# Fitting a nanobody to an Ascovirus endonuclease

A surface that mixes nonpolar patches with charged side chains poses a double problem: a binder must cover the former without leaving buried polar groups unpaired. The site on this target, the 13 kDa GIY-YIG-like endonuclease from Ascovirus, was largely helical, with leucine and isoleucine among histidines, arginines and lysines.

Target sequence: MADKNGWKLYMIQMVNGNIYTGASKDVERRFKMHCSGRGAKCLRGAQGLRLIWTSDETFTKSEALSLEYRLKRACDHHAKLIVSYCRPKDVRAFLSMTRKERSEMLKMKAAE

Starting nanobody: EVQLVESGGGLVQAGGSLRLSCVASGITIRNNDMAWYRQPPGNERDWVATILFELLFYADSVKGRFTVSRDNAKNTLYLQMNSLEPEDTATYYCWDYVNDIWGQGTLVTVSS

Computed backbone of the complex, before any changes:
């Protein structure tokens, strides 16, 4: 049985530029927790947190956690910036792209 | 052979300015996705700034002080660093995303 109850992926940029990837059923509430210092340990003490992306897709909890792991391990900082700008509708497709394909998608988006 | 060569680092007093250069050979940087990173002594590399096609992104800690630009005729990426602080002390690297090529780095030391 798949749980389709609205898990989303998101990205937060810290002041030093590092990008935190997460998954949550309620991204706004989770982001508030991060901003107040009650969230993830790596974000505590950080100032000026910015929510730079939330997925348009929703996922089951299992899917969201799996995709979160893949985003953390397979996407460098540059790829995460591309996600925040291009806002791909299909996260799995993005994860399968090469660096060159991601760069071409970005250039096409920027030329719009 | 693709190479990136940084230069322009040195010792500067706090409040001062430096301009770093990254000369590319074997690739044309006009359309490339590129970035500046820095590695403070004894620490991991931190993101500083990214140029995606014509889009510019900066770490919050350097916004308003650092500016990225390109000179396509010289195939060179620049980092203009103003209002330098001791916390900006690091080896600065340029990076080409598609080819995953790093320069050798140039050391910037900011004294109080």
């Amino acid at each position: 049985m798949a749980d389709k109850n609205g898990w989303k992926l998101y990205m937060i940029q810290m002041v030093n530029g590092n990008i935190y990837t997460g998954a949550s059923k309620d991204v706004e509430r989770r982001f508030k927790m991060h901003c107040s210092g009650r969230g993830a340990k790596c974000l505590r003490g950080a100032q000026g947190l910015r929510l730079i992306w939330t997925s348009d897709e929703t996922f089951t909890k299992s899917e969201a956690l799996s995709l979160e792991y893949r985003l953390k391990r397979a996407c460098d900082h540059h790829a995460k910036l591309i996600v925040s700008y291009c806002r791909p509708k299909d996260v799995r497709a993005f994860l399968s792209m090469t660096r060159k394909e991601r760069s071409e998608m970005l250039k096409m988006k920027a030329a719009e | 052979e693709v190479q990136l060569v940084e230069s322009g680092g040195g010792l500067v007093q706090a409040g001062g300015s430096l301009r770093l250069s990254c000369v590319a050979s074997g690739i044309t940087i006009r359309n490339n996705d590129m970035a500046w990173y820095r590695q403070p002594p004894g620490n991991e590399r931190d993101w500083v700034a990214t140029i995606l096609f014509e889009l510019l992104f900066y770490a919050d800690s350097v916004k308003g002080r650092f500016t990225v630009s390109r000179d396509n005729a010289k195939n060179t990426l620049y980092l203009q660093m103003n209002s330098l602080e001791p916390e900006d002390t690091a080896t600065y690297y340029c990076w080409d995303y598609v080819n995953d090529i790093w320069g050798q780095g140039t050391l910037v030391t900011v004294s109080s």

Residues were numbered sequentially along each chain, without an antibody numbering scheme. All structures and outcomes were computed predictions, untested by experiment. Each design was made from and compared with the baseline, the best sequence up to that point.

## Thr50Asp/Phe53Met

The CDR2 pair Thr50Asp/Phe53Met gave a large predicted loss. Binder Thr50 had rested against target Leu81, and Phe53 against target Lys107 and Ala110. The mutant could not be placed reliably. A carboxylate beside leucine may have been costly, but neither mutation was tested alone.

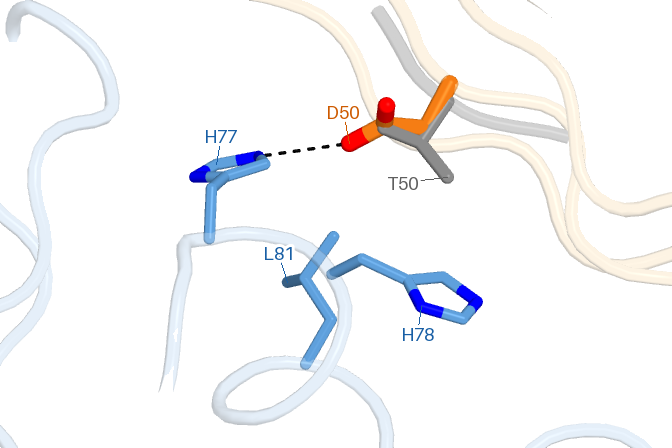
Thr50Asp is shown with the old side chain gray, the new one orange, and target His77, His78 and Leu81 blue. Throughout, dashed lines are the polar contacts of just the one model drawn; the description keeps to bonds found in a majority of the models.

## Val98Ile

Val98Ile left predicted binding essentially unchanged and was not kept. In CDR3, valine had leaned on target Lys100, while the larger isoleucine only grazed Arg99, Lys100 and Ser103.

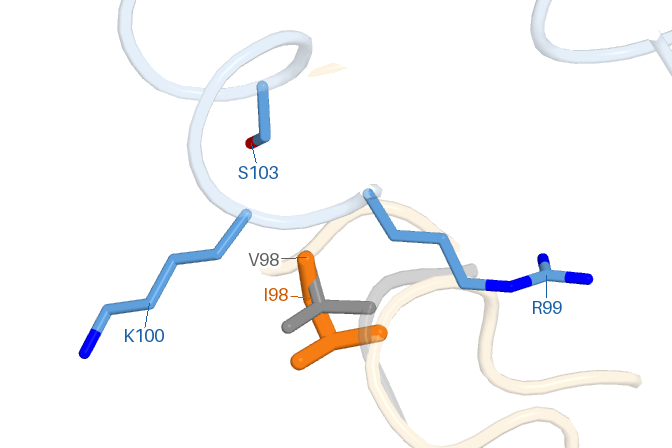
Val98Ile is shown with target Arg99, Lys100 and Ser103.

## Phe57Leu/Tyr97Phe

Phe57Leu/Tyr97Phe was predicted to bind far more tightly and became the baseline. In CDR3, Phe97 preserved tyrosine's packing against target His78, Ile82 and Arg99 and its backbone hydrogen bond to Arg99, while also reaching Arg102 and Ser103. In CDR2, position 57 traded target Leu81 for a faint contact with Tyr85. Elsewhere, binder Tyr37 gained a hydrogen bond to target His77. Removing the hydroxyl may have let the ring at 97 settle better, although either mutation could have driven the gain.

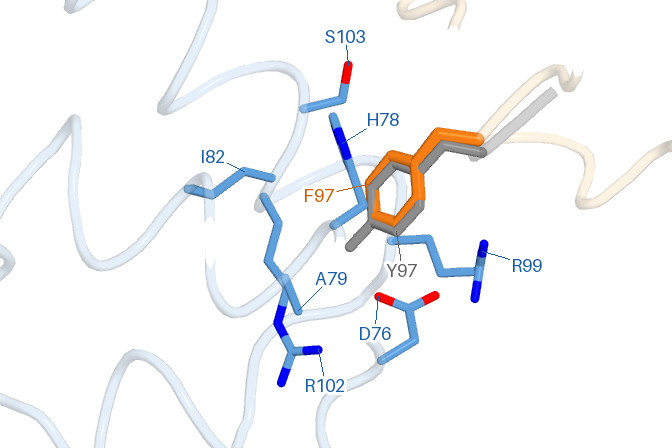
Tyr97Phe is shown among target His78, Ile82, Arg99, Arg102 and Ser103.

## Asp33Asn/Leu52Phe/Leu55Val

A large predicted loss followed Asp33Asn/Leu52Phe/Leu55Val. Asp33 in CDR1 had hydrogen-bonded to target His78, and the CDR2 leucines had together covered target Tyr85, Leu106, Lys107 and Ala110. With no dependable complex to inspect, lost charge and altered shape both remained plausible causes.

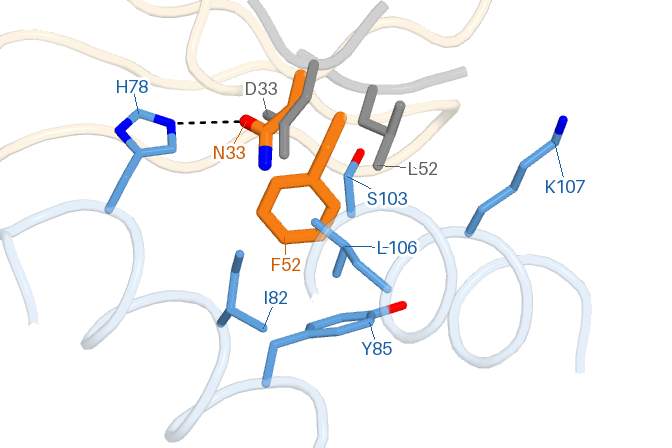
Asp33Asn and Leu52Phe are shown with target His78, Ser103, Leu106 and Lys107.

## Asp33Asn/Ala59His/Trp95Leu

Asp33Asn/Ala59His/Trp95Leu was predicted to bind much more weakly, and its placement was uncertain. Binder Asp33 and CDR3 Trp95 had both engaged target His78, while Ala59 in CDR2 had skirted the target loop around Asn16. The recurrence of Asp33Asn cast suspicion on removing that charge, without isolating it.

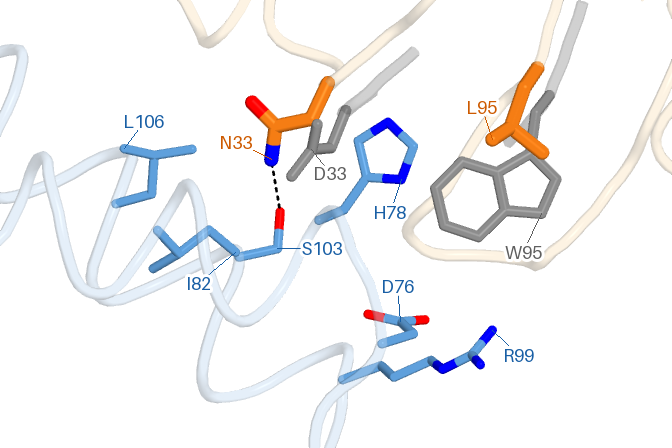
Asp33Asn and Trp95Leu are shown with target Asp76, His78 and Ser103.

## Arg30Ser/Asn31Gln/Asp100Asn

Arg30Ser/Asn31Gln/Asp100Asn brought a predicted gain and was carried forward. In CDR1, position 30 had no stable contact before or after, while Gln31 turned a glancing contact with target Lys107 into a backbone hydrogen bond. In CDR3, Asn100 stayed against target Arg99 but gave up aspartate's salt bridge, which was apparently dispensable in this combination. Removing Arg30 might also have eased repulsion from a basic surface.

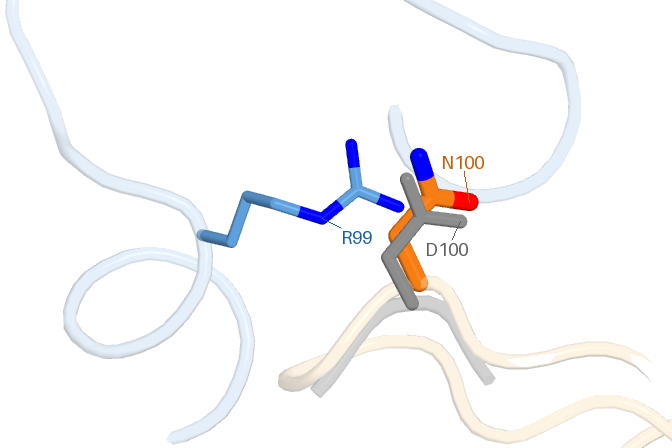
Asp100Asn is shown beside target Arg99.

## Leu55Phe/Ala59Gly/Phe97Leu

With Leu55Phe/Ala59Gly/Phe97Leu, predicted binding fell sharply and no trustworthy arrangement emerged. Binder Leu55 had fitted against target Tyr85, Leu106 and Ala110, and Phe97 had spanned the target helices bearing His78 and Arg99; Ala59 had made little contact. Enlarging one packed side chain while shrinking another may have spoiled the fit.

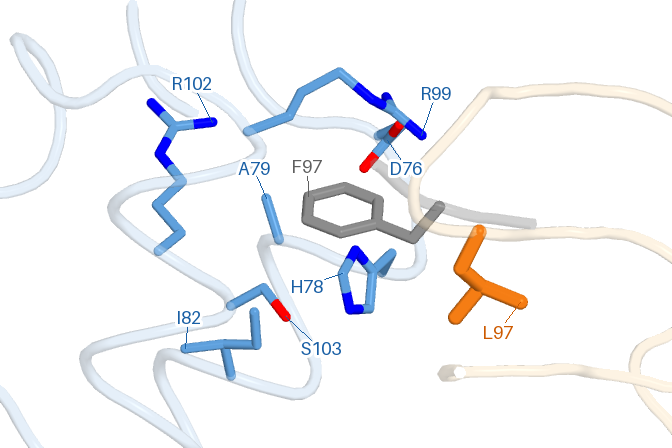
Phe97Leu is shown among target His78, Ile82, Arg99 and Arg102.

## Thr50Tyr/Leu52Phe/Val98Ala

Thr50Tyr/Leu52Phe/Val98Ala produced a large predicted loss, leaving the binding mode unresolved. Binder Thr50 had brushed target His78 and Leu81, Leu52 had met target Leu106 and Lys107, and Val98 had met target Lys100. The new rings might have crowded CDR2 against the target.

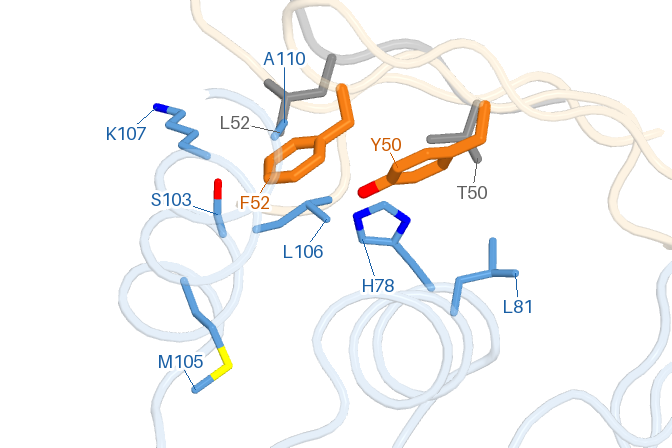
Leu52Phe and Thr50Tyr are overlaid on the baseline pose near target His78, Leu81, Leu106 and Lys107.

## Trp95Tyr

The single mutation Trp95Tyr was predicted to tighten binding and joined the baseline. Tryptophan had lain against target Asp76 and His78, whereas tyrosine hydrogen-bonded to Asp76 and Arg99. A phenolic hydroxyl can both donate and accept, which probably suited a spot between an acid and a base.

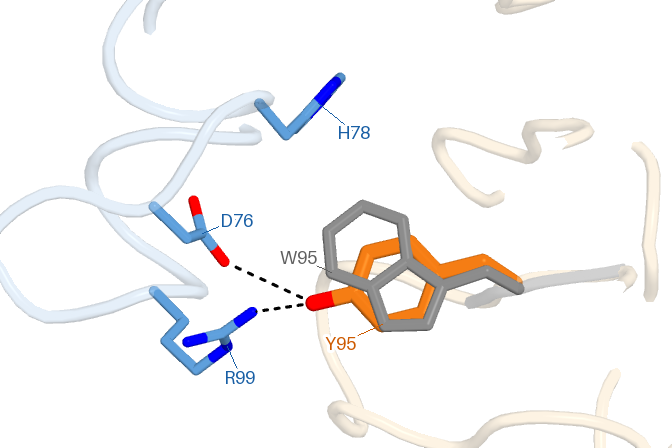
Trp95Tyr is shown with target Asp76, His78 and Arg99.

## Asp33Lys

Asp33Lys caused a large predicted loss. Aspartate had hydrogen-bonded to target His78 and Ser103, and the mutant had no reliable docking geometry. A long, positive side chain presumably could not replace a short acceptor in these basic surroundings.

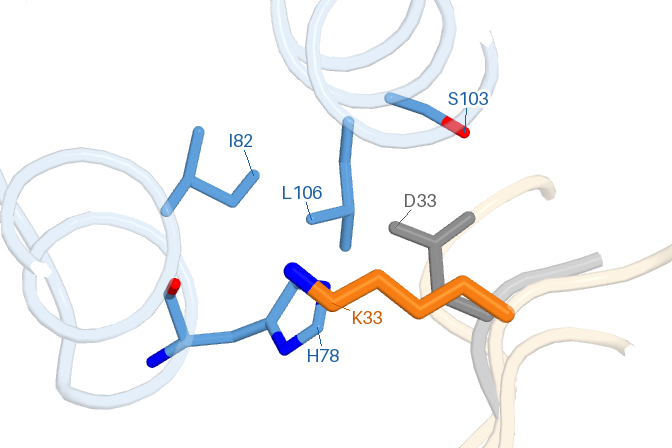
Asp33Lys is overlaid on the baseline pose near target His78 and Ser103.

## Phe53Pro/Phe97Val

Phe53Pro/Phe97Val was predicted to bind more weakly. Pro53 lost phenylalanine's contact with target Lys107. Val97 kept the backbone hydrogen bond to target Arg99, but its packing shrank to His78 alone. The hydrogen bonds from binder Asp33 to target His78 and from binder Tyr95 to target Asp76 also vanished, suggesting that the lost bulk had supported other contacts.

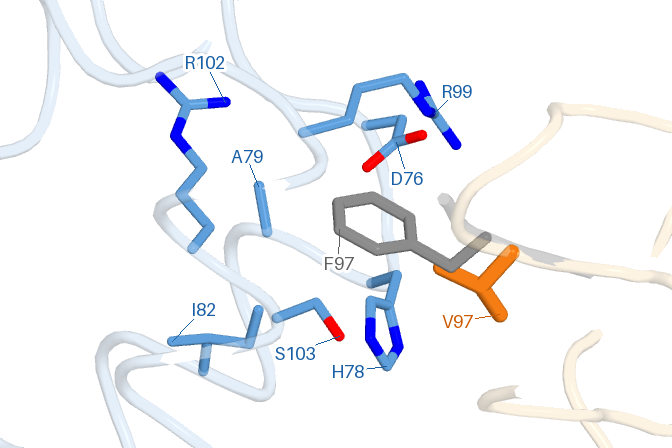
Phe97Val is shown among target His78, Ile82, Arg99 and Arg102.

## Leu52Tyr

Predicted binding held about level with Leu52Tyr, so leucine stayed. Tyrosine retained target Leu106 and Lys107 and added Ser103. Packing grew elsewhere too, but binder Gln31 and Asp60 lost backbone hydrogen bonds, perhaps cancelling the benefit. Position 52 could thus accommodate a ring, which argued against blaming its size alone for the losses involving Leu52Phe.

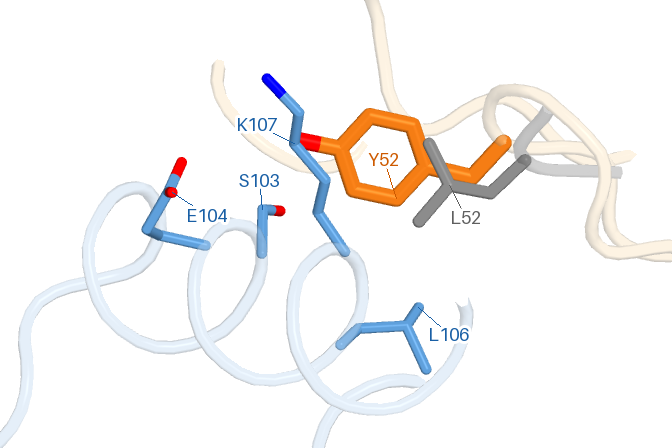
Leu52Tyr is shown with target Ser103, Leu106 and Lys107.

## Asp33Gly/Leu52Val/Phe53Leu

Asp33Gly/Leu52Val/Phe53Leu led to a predicted loss. Val52 still met target Leu106 and Lys107, but Leu53 only skimmed the target around Lys107, and Gly33 gave up the hydrogen bonds to target His78 and Ser103. Those missing bonds were a likely contributor, though packing also thinned at binder Leu55 and Phe97.

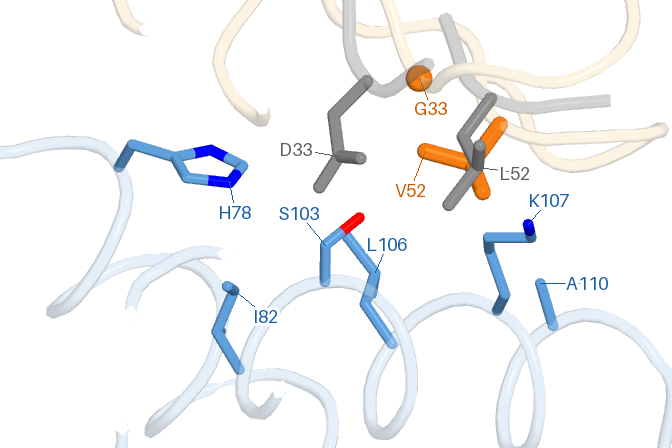
Leu52Val and Asp33Gly are shown with target His78, Ser103, Leu106 and Lys107.

## Gln31Glu/Thr50Asn/Phe97Trp

Gln31Glu/Thr50Asn/Phe97Trp was predicted to bind far more weakly. Trp97 kept phenylalanine's contacts, added target Ala79 and hydrogen-bonded to Asp76, while Asn50 bonded to target His78. However, Glu31 let go of target Lys107, and binder Asp33 and Tyr37 lost their bonds to target Ser103 and His77, respectively. The new contacts seemingly came at the expense of a better existing network.

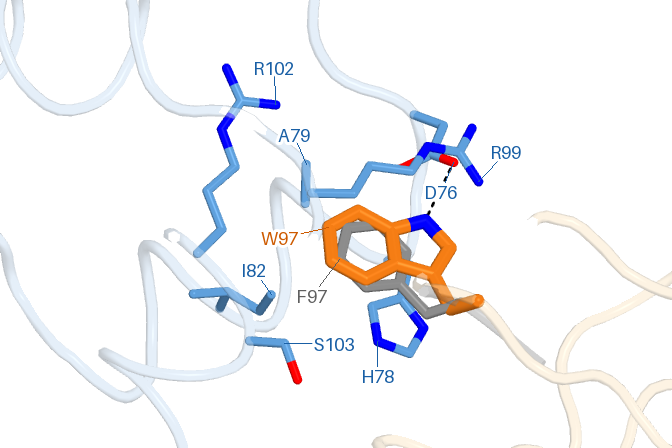
Phe97Trp is shown among target Asp76, His78, Ala79, Ile82 and Arg99.

## Gln31Asn/Phe53Arg/Tyr95Trp

For Gln31Asn/Phe53Arg/Tyr95Trp, the result was a predicted loss. Asn31 preserved the backbone hydrogen bond to target Lys107, but Arg53 put a positive charge beside that lysine, where a neutral ring had been. Trp95 exchanged tyrosine's hydrogen bonds for packing against target Asp76 and His78. Undoing Trp95Tyr probably hurt, and repulsion may have added to the cost.

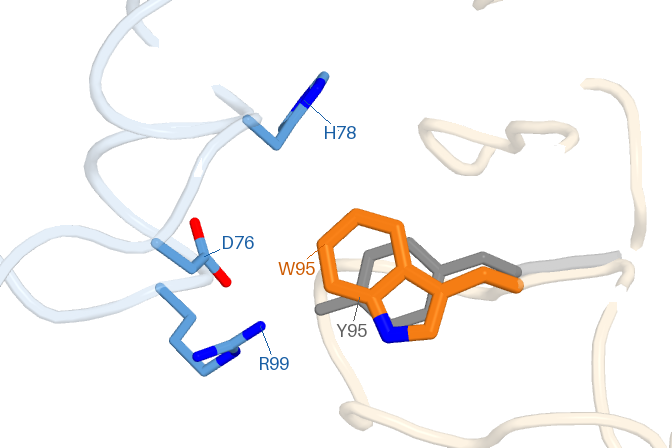
Tyr95Trp is shown with target Asp76, His78 and Arg99.

## Asn100Ser

Asn100Ser alone gave a large predicted loss, with no well-defined complex. Asparagine had both lain against target Arg99 and hydrogen-bonded to it in this baseline. Serine, shorter than either asparagine or the original aspartate, may have lacked the reach.

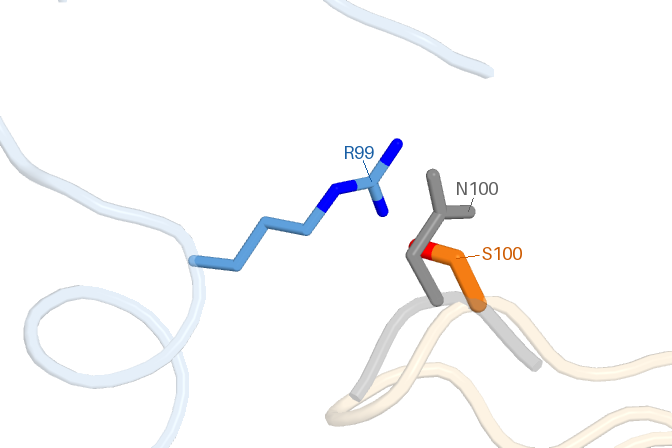
Asn100Ser is shown beside target Arg99.

## Thr50Ser/Leu55Pro/Tyr95Leu

Much weaker binding was predicted for Thr50Ser/Leu55Pro/Tyr95Leu, whose orientation remained uncertain. Binder Thr50 had made only light contact. Leucine at 95 had no hydroxyl to offer target Asp76 and Arg99, and proline may have distorted CDR2 where Leu55 had met target Tyr85, Leu106 and Ala110.

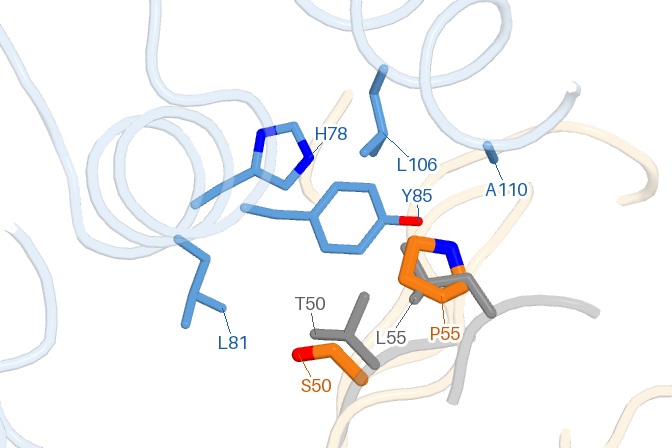
Leu55Pro and Thr50Ser are shown with target Leu81, Tyr85, Leu106 and Ala110.

## What the target wanted from a binder

The best design combined Arg30Ser/Asn31Gln/Phe57Leu/Trp95Tyr/Tyr97Phe/Asp100Asn and was predicted to bind far more tightly than the starting nanobody.

Final sequence: EVQLVESGGGLVQAGGSLRLSCVASGITISQNDMAWYRQPPGNERDWVATILFELLLYADSVKGRFTVSRDNAKNTLYLQMNSLEPEDTATYYCYDFVNNIWGQGTLVTVSS

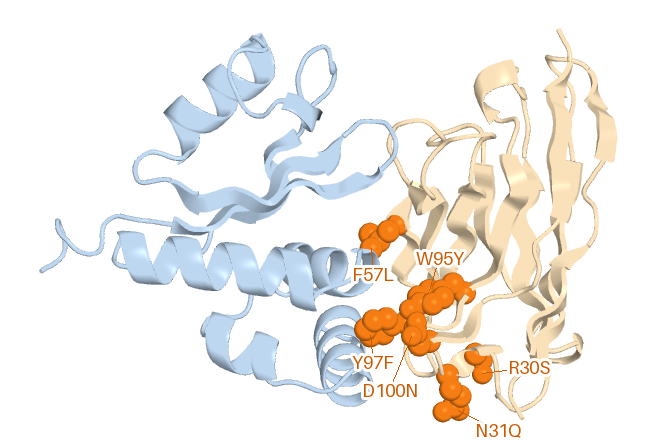
The final complex is shown with the target pale blue, the binder pale orange and the mutated side chains as orange spheres.

The predictions favored an aromatic core surrounded by well-placed hydrogen bonds. In CDR3, this meant phenylalanine at 97 against target His78, Ile82, Arg99 and Arg102, tyrosine at 95 bridging target Asp76 and Arg99, and asparagine at 100 reaching that same arginine. In CDR1, they favored the short acid Asp33 facing target His78 and Ser103. Single mutations supported the choices at 33, 95 and 100, whereas the case for Phe97 rested on combinations.

Around this core, the favored design kept nonpolar side chains at 52, 53 and 55 over target Tyr85, Leu106, Lys107 and Ala110, plus a backbone hydrogen bond from position 31 to target Lys107. The framework also contributed: Tyr37 and Trp47 met target His77, while Asp46, Asp60 and Ser61 held the target segment from Val15 to Asn18.

The predictions disfavored lysine at 33 and serine at 100 and, less conclusively, removing the acid at 33, resizing the side chain at 97, replacing Leu55 or placing a positive charge beside target Lys107. Added contacts brought no predicted benefit when established hydrogen bonds were lost along the way.